Engineer: The target is a FixJ family two-component response regulator from Povalibacter.

Target sequence: MADRGRIVIVEDDPGLNQAVLRLLQAAGFEAVGFDTATAALADQSARKTACLVVDVHLADMTGYEFLHRLSLAGPLPPVIIVTAHDNASSRRQAQSIGAAEYLTKPFPGRLLVDAVKRIVTESSAKS

Starting minibinder: QPRKLTPEEKKIYNKYMDAALDEAEKIIKSNLTPKEKAEAVRKLIKELAKKVQPFGPEYYDYAIAMLQGFLELIKEEQ

Co-folded model of the target and the binder:
Amino acid sequence: MADRGRIVIVEDDPGLNQAVLRLLQAAGFEAVGFDTATAALADQSARKTACLVVDVHLADMTGYEFLHRLSLAGPLPPVIIVTAHDNASSRRQAQSIGAAEYLTKPFPGRLLVDAVKRIVTESSAKS
Amino acid sequence: QPRKLTPEEKKIYNKYMDAALDEAEKIIKSNLTPKEKAEAVRKLIKELAKKVQPFGPEYYDYAIAMLQGFLELIKEEQ
């Protein structure tokens, strides 16, 4: 219940992690950032989130491997994929996991906030 | 083609970003009018742009794009 508006960010670049975290907090969301996929997997909050923001390139594994491991424990929450390296393979993987949004770096902060708002609103309306 | 920053450059870049994000959050939470907040954020963007320009266009564009997100939040208050 407390996590219905919480957003989880998994991003190993500390500057981007902080920028996304602070922007979402300023937009009124509870948000938490993890700098490794391993930390996010251990904390379980990634499964109980209203929206996951996941970088494809993480230091310890790919964002897609992270999502695969997370999916073994239950259905994924809505996912926003973030990538510096847009290509057909990455887009197919995002489609395969049913990602709600796919953002190419650098992206406007407004696009991220709007995507999160839409995803959180759609999740609430369908319950 | 993005320039790879040295560890020292990355620390400085992140310090500038953190300071700008701190200031933007303070502006958003302040008792200023939306017009005053927007002017303050625009000034902050100009100041940040000067500091991050030496890191190259990808880092410059990223920094500006993130701070512009705060400007859009202010526009929603109107």

Analyst: All structures and binding effects discussed here are predicted rather than measured.

Engineer: Binder M66, in helix 3, rests against target A19 and F107. Is predicted binding worse or better with M66I?

Analyst: Better, so this variant becomes the incumbent. I66 keeps the A19 contact and loses F107. A branched, less flexible side chain may suit this hydrophobic spot, though the contacts alone don't explain the gain.

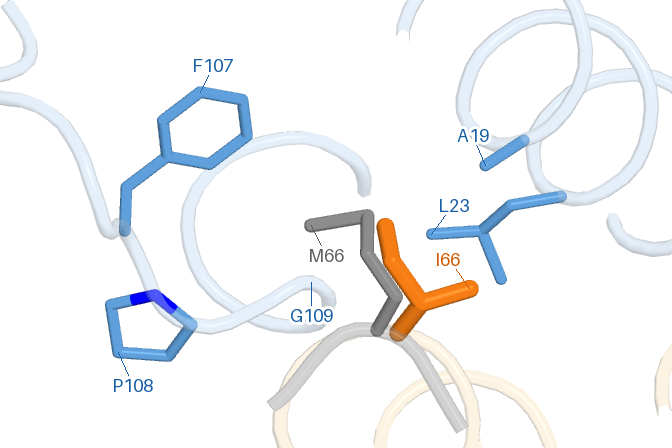
M66I, with the old side chain gray, the new one orange, and target residues including A19, L23 and F107 blue. Dashes in these pictures mark polar contacts in a single prediction; the text counts only contacts that most of the models share.

Engineer: Binder E25, in helix 1, forms a salt bridge with target R22, while E72, in helix 3, touches target R110. Is E25R/E72Q expected to be a better, worse or equivalent binder?

Analyst: Far worse, and the incumbent stays. The variant cannot be placed reliably on the target. An arginine facing R22 could turn attraction into repulsion, but the two substitutions' effects can't be separated.

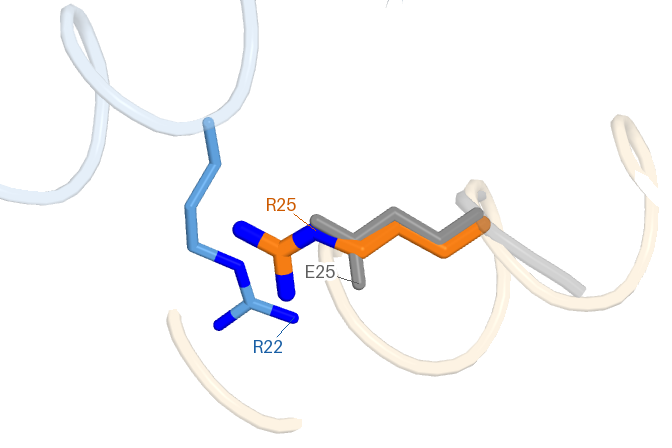
E25R near target R22, with the variant overlaid on the earlier design's pose.

Engineer: Binder Y62, in helix 3, lies against target P106. Gain, loss or no change from Y62Q?

Analyst: A large predicted gain, and it is kept. Q62 contacts target L16, P106 and F107, and hydrogen bonds to the F107 backbone. The slimmer glutamine probably fits against this loop while giving its main chain a polar partner.

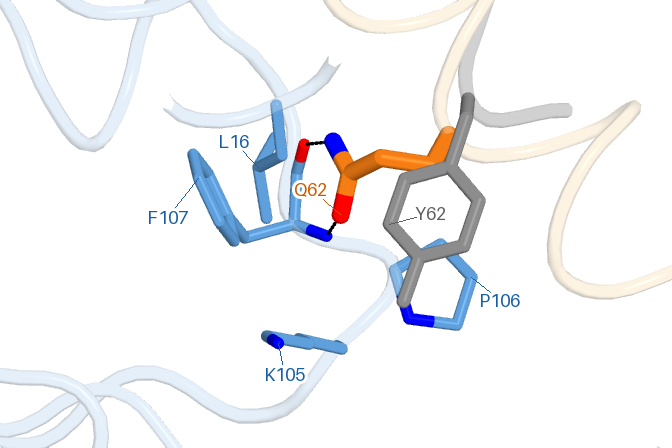
Y62Q beside target L16, K105, P106 and F107.

Engineer: Binder L21, in helix 1, meets target A19 and R22. Does L21M leave predicted binding increased, decreased or unchanged?

Analyst: About unchanged, so leucine stays. Methionine covers the same residues, apparently doing the same nonpolar job. Added contacts elsewhere, with target P14, G15 and L16, bring no evident benefit.

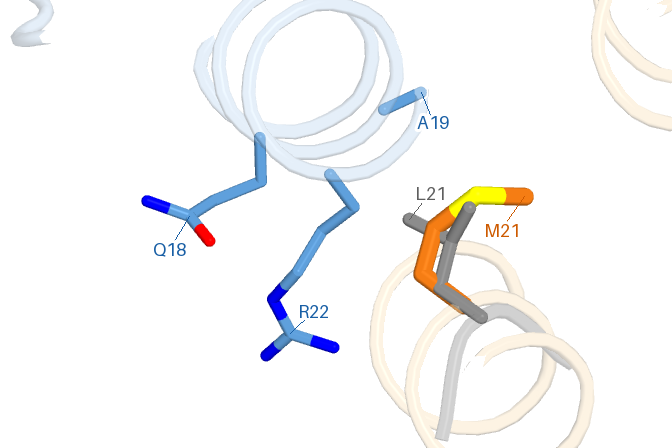
L21M beside target Q18, A19 and R22.

Engineer: Binder D22, in helix 1, makes a salt bridge to target R22. Is D22T predicted to be better, worse or the same as the incumbent?

Analyst: Better, and it carries forward. T22 hydrogen bonds to the arginine, which gains a salt bridge from binder D18. Thinning a cluster of acidic side chains may let the others engage R22 more favorably.

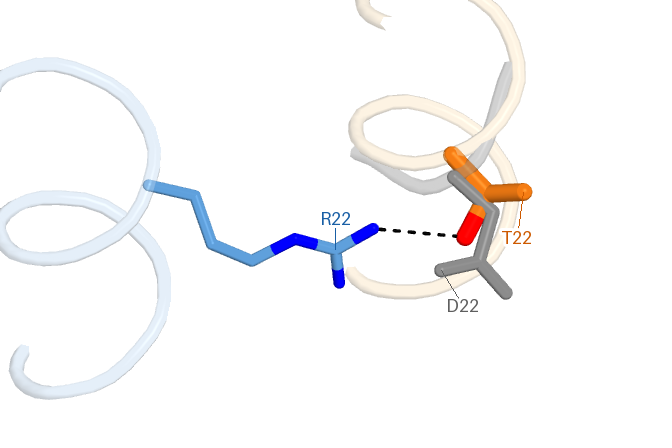
Binder substitution D22T beside target R22.

Engineer: Binder E77, at the end of helix 3, has no lasting contact with the target. Is modelled binding worse or better with E77N?

Analyst: Neither, and E77 stays. Asparagine finds no consistent partner either, which probably explains the indifference.

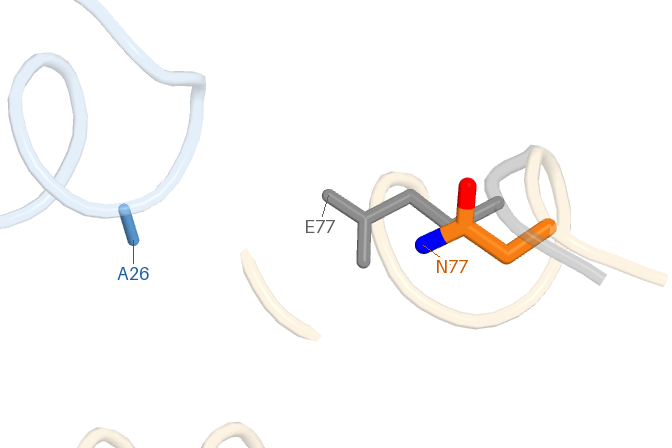
E77N, shown with target A26.

Engineer: Binder E72 leans on target R110. Evaluate E72F: better binder, worse binder or equivalent?

Analyst: Equivalent in the predictions, so it isn't adopted. The ring touches target R110, V113 and D114, and binder L73 also reaches V113. Covering more of this target helix seems to add little.

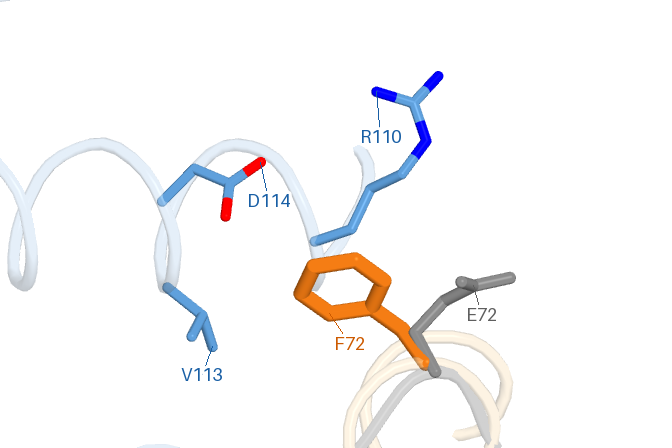
E72F beside target R110, V113 and D114.

Engineer: Binder Q62 contacts target L16, P106 and F107, with that backbone hydrogen bond. Gain, loss or no change from Q62N?

Analyst: A large predicted loss, so glutamine stays. N62 only grazes target L16, K105 and P106, and the hydrogen bond disappears. Asparagine offers the same amide on a chain one carbon shorter, suggesting that reach is critical.

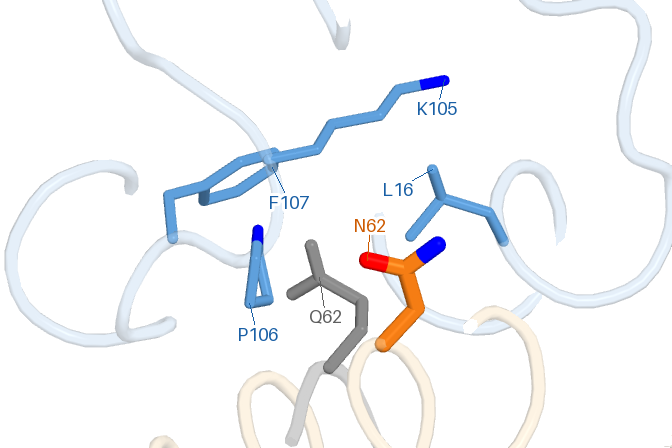
Q62N beside target L16, K105, P106 and F107.

Engineer: Binder E25 lies along target R22 and pairs with its charge. Classify predicted binding with E25D as increased, decreased or unchanged.

Analyst: Decreased, and E25 stays. Aspartate keeps the charge but loses sustained contact, probably because it is too short. New contacts from binder Q1 to target H85, and binder N14 to target P14 and G15, don't compensate.

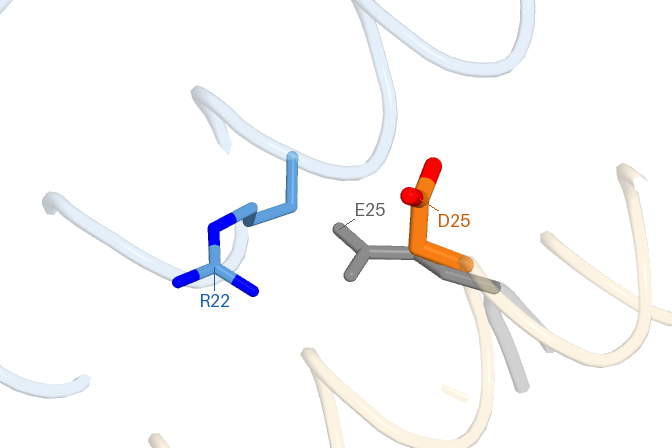
E25D near target R22.

Engineer: In binder helix 3, F70 touches target L23 and A26, and L73 touches target A26 and A27. Is F70L/L73M better, worse or the same as the incumbent?

Analyst: Far worse in predicted binding, so neither is kept. L70 holds only L23, while M73 adds target V113 to the two alanines. Binder E76 switches its salt bridge from target K117 to R110. Losing the ring may matter, but this pair alone can't show that.

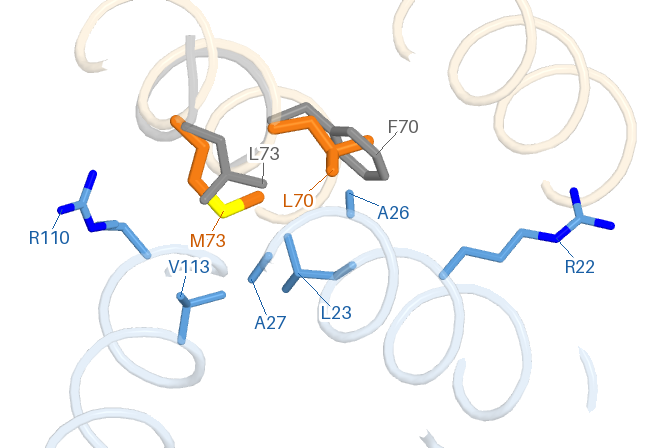
F70L/L73M among target residues including L23, A26, A27 and V113.

Engineer: With binder F70 back against target L23 and A26, is predicted binding worse or better with F70L alone?

Analyst: Far worse, and it is dropped. Leucine again loses A26, and new contacts elsewhere, including binder I66 with target L23, don't rescue it. F70L is thus damaging without L73M, probably because leucine can't span this hydrophobic patch.

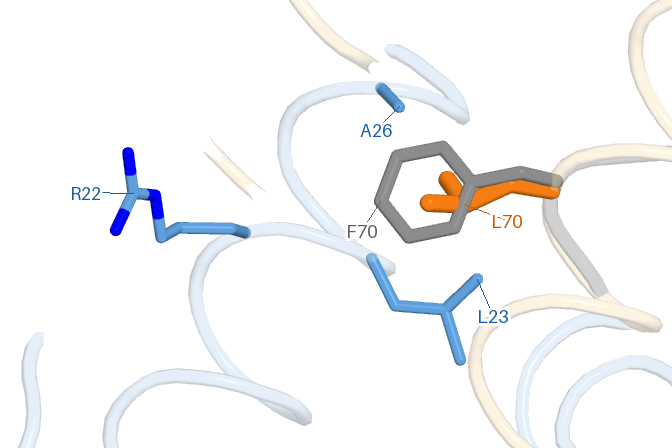
F70L beside target R22, L23 and A26.

Engineer: F70A swaps that same ring over target L23 and A26 for a methyl group. Better binder, worse binder or equivalent?

Analyst: A far worse binder by prediction, so F70 remains. No dependable bound arrangement emerges. Both smaller side chains fare badly, suggesting that the ring anchors the interface.

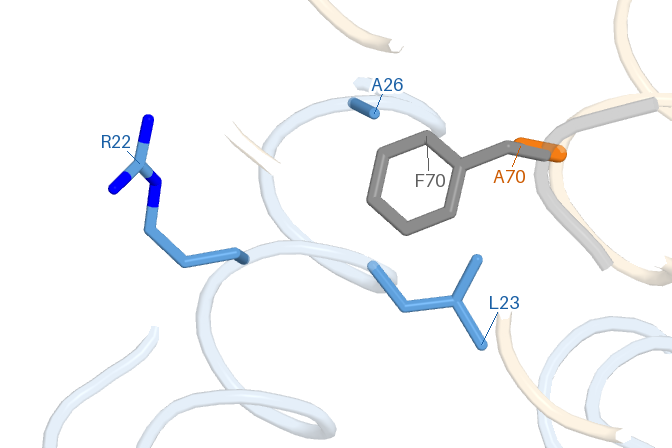
F70A, shown with target R22, L23 and A26.

Engineer: In binder helix 3, E58 just brushes target P106, and A65 shares a backbone-to-backbone hydrogen bond with target G109. Gain, loss or no change from E58F/A65G?

Analyst: A predicted gain, and both join the incumbent. F58 settles against target A84, K105 and P106, while G65 preserves the hydrogen bond. The ring may bury more loop surface, and glycine may ease the backbones' close approach. Either or both could be responsible.

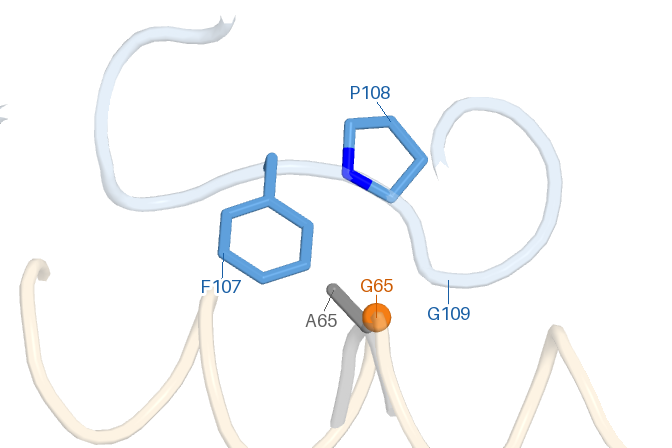
A65G beside target F107, P108 and G109.

Engineer: Binder L73 sits against target A26 and A27. Is predicted binding increased, decreased or unchanged by L73Y?

Analyst: Decreased, so leucine stays. Tyrosine leaves the alanines for target V113 and K117 and hydrogen bonds to target D114. It may be too bulky for the original site, and the new contacts apparently don't repay the move.

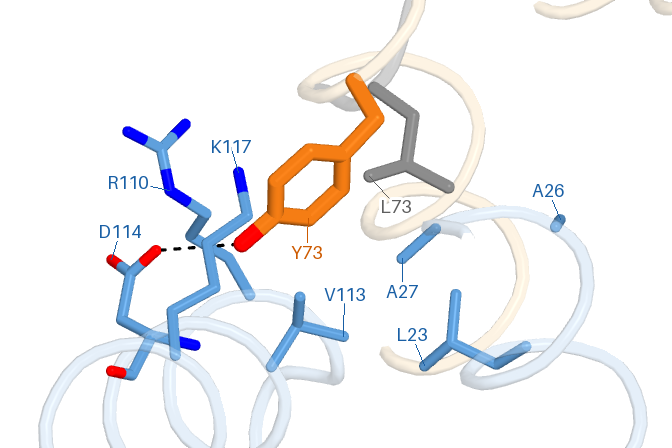
L73Y among target residues including A26, A27, V113, D114 and K117.

Engineer: Binder N14, in helix 1, skims target D13 and G15. Is N14D expected to bind better, worse or the same?

Analyst: About the same, and it isn't retained. D14 puts a negative charge near target D13, while binder K10 gains a salt bridge to D13. These effects may cancel, or both may be weak.

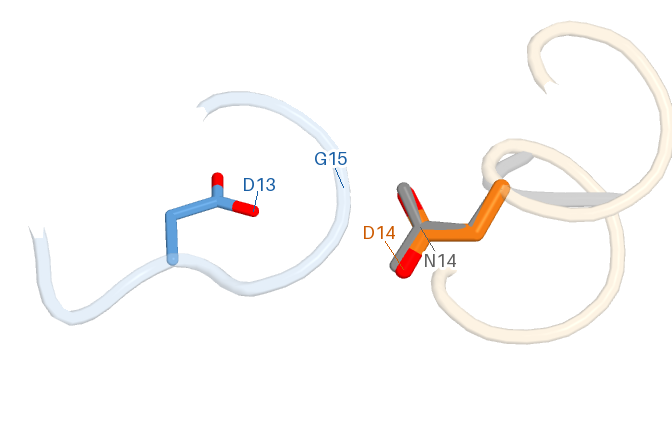
N14D near target D13 and G15.

Engineer: Binder K4, in a loop, makes no persistent target contact. Is computed binding worse or better with K4I?

Analyst: Neither, so lysine stays. Isoleucine also seems too remote to contribute. Binder K10 again pairs with target D13, without evident benefit.

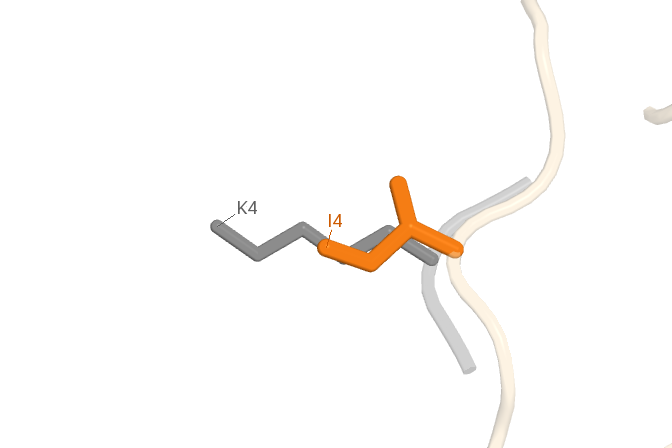
K4I, with no target residue near enough to draw.

Engineer: Binder I28, in helix 1, lightly contacts target A26, and binder E72 rests on target R110. Evaluate I28L/E72S: better, worse or equivalent?

Analyst: Equivalent in predicted binding, so the incumbent stands. L28 remains marginal, and S72 still touches R110. Binder F70 adds target R22, while binder E76 loses both its bridge to target K117 and its unfavorable proximity to target D114, possibly an even trade.

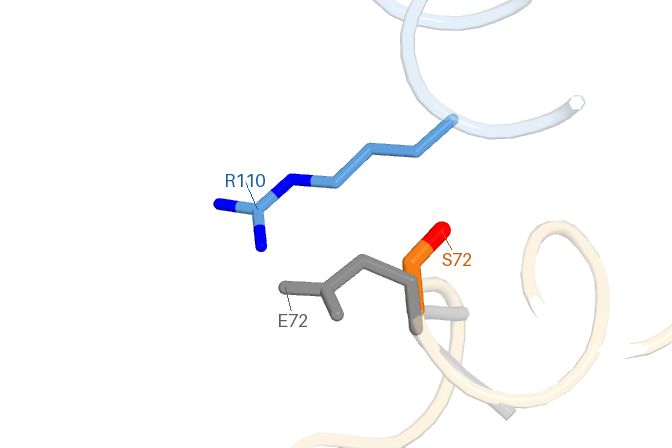
E72S beside target R110.

Engineer: Which design comes out best overall?

Analyst: The one carrying D22T/E58F/Y62Q/A65G/M66I. It is predicted to bind far better than the start, with a confidently modelled interface.

Final sequence: QPRKLTPEEKKIYNKYMDAALTEAEKIIKSNLTPKEKAEAVRKLIKELAKKVQPFGPFYYDQAIGILQGFLELIKEEQ

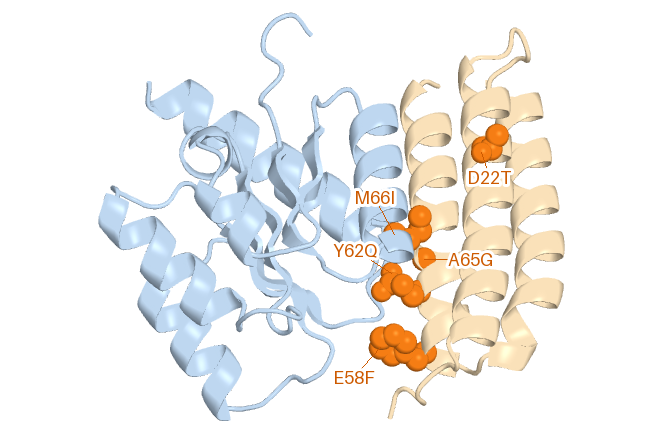
The final complex, with the target pale blue, the binder pale orange, and side chains that differ from the start as orange spheres.

Engineer: What does this target want from a binder?

Analyst: The predictions favor glutamine at binder position 62, long enough to reach the target F107 backbone. They also favor hydrophobic side chains along the target helix bearing A19, L23, A26 and A27: isoleucine at 66, phenylalanine at 70 and leucine at 73. Against the target's loops, binder F58 and G65 are favored as a pair. Around target R22, the preferred arrangement is binder glutamate at 25 and threonine at 22, with D18 supplying another salt bridge.

They disfavor shortening binder side chains 25, 62 or 70, and placing tyrosine at 73. Reversing the charge at 25 is suspect, though it appears only in a pair. Substitutions at 4, 14, 21 and 77, phenylalanine at 72, and I28L/E72S make little predicted difference, even where they add contacts.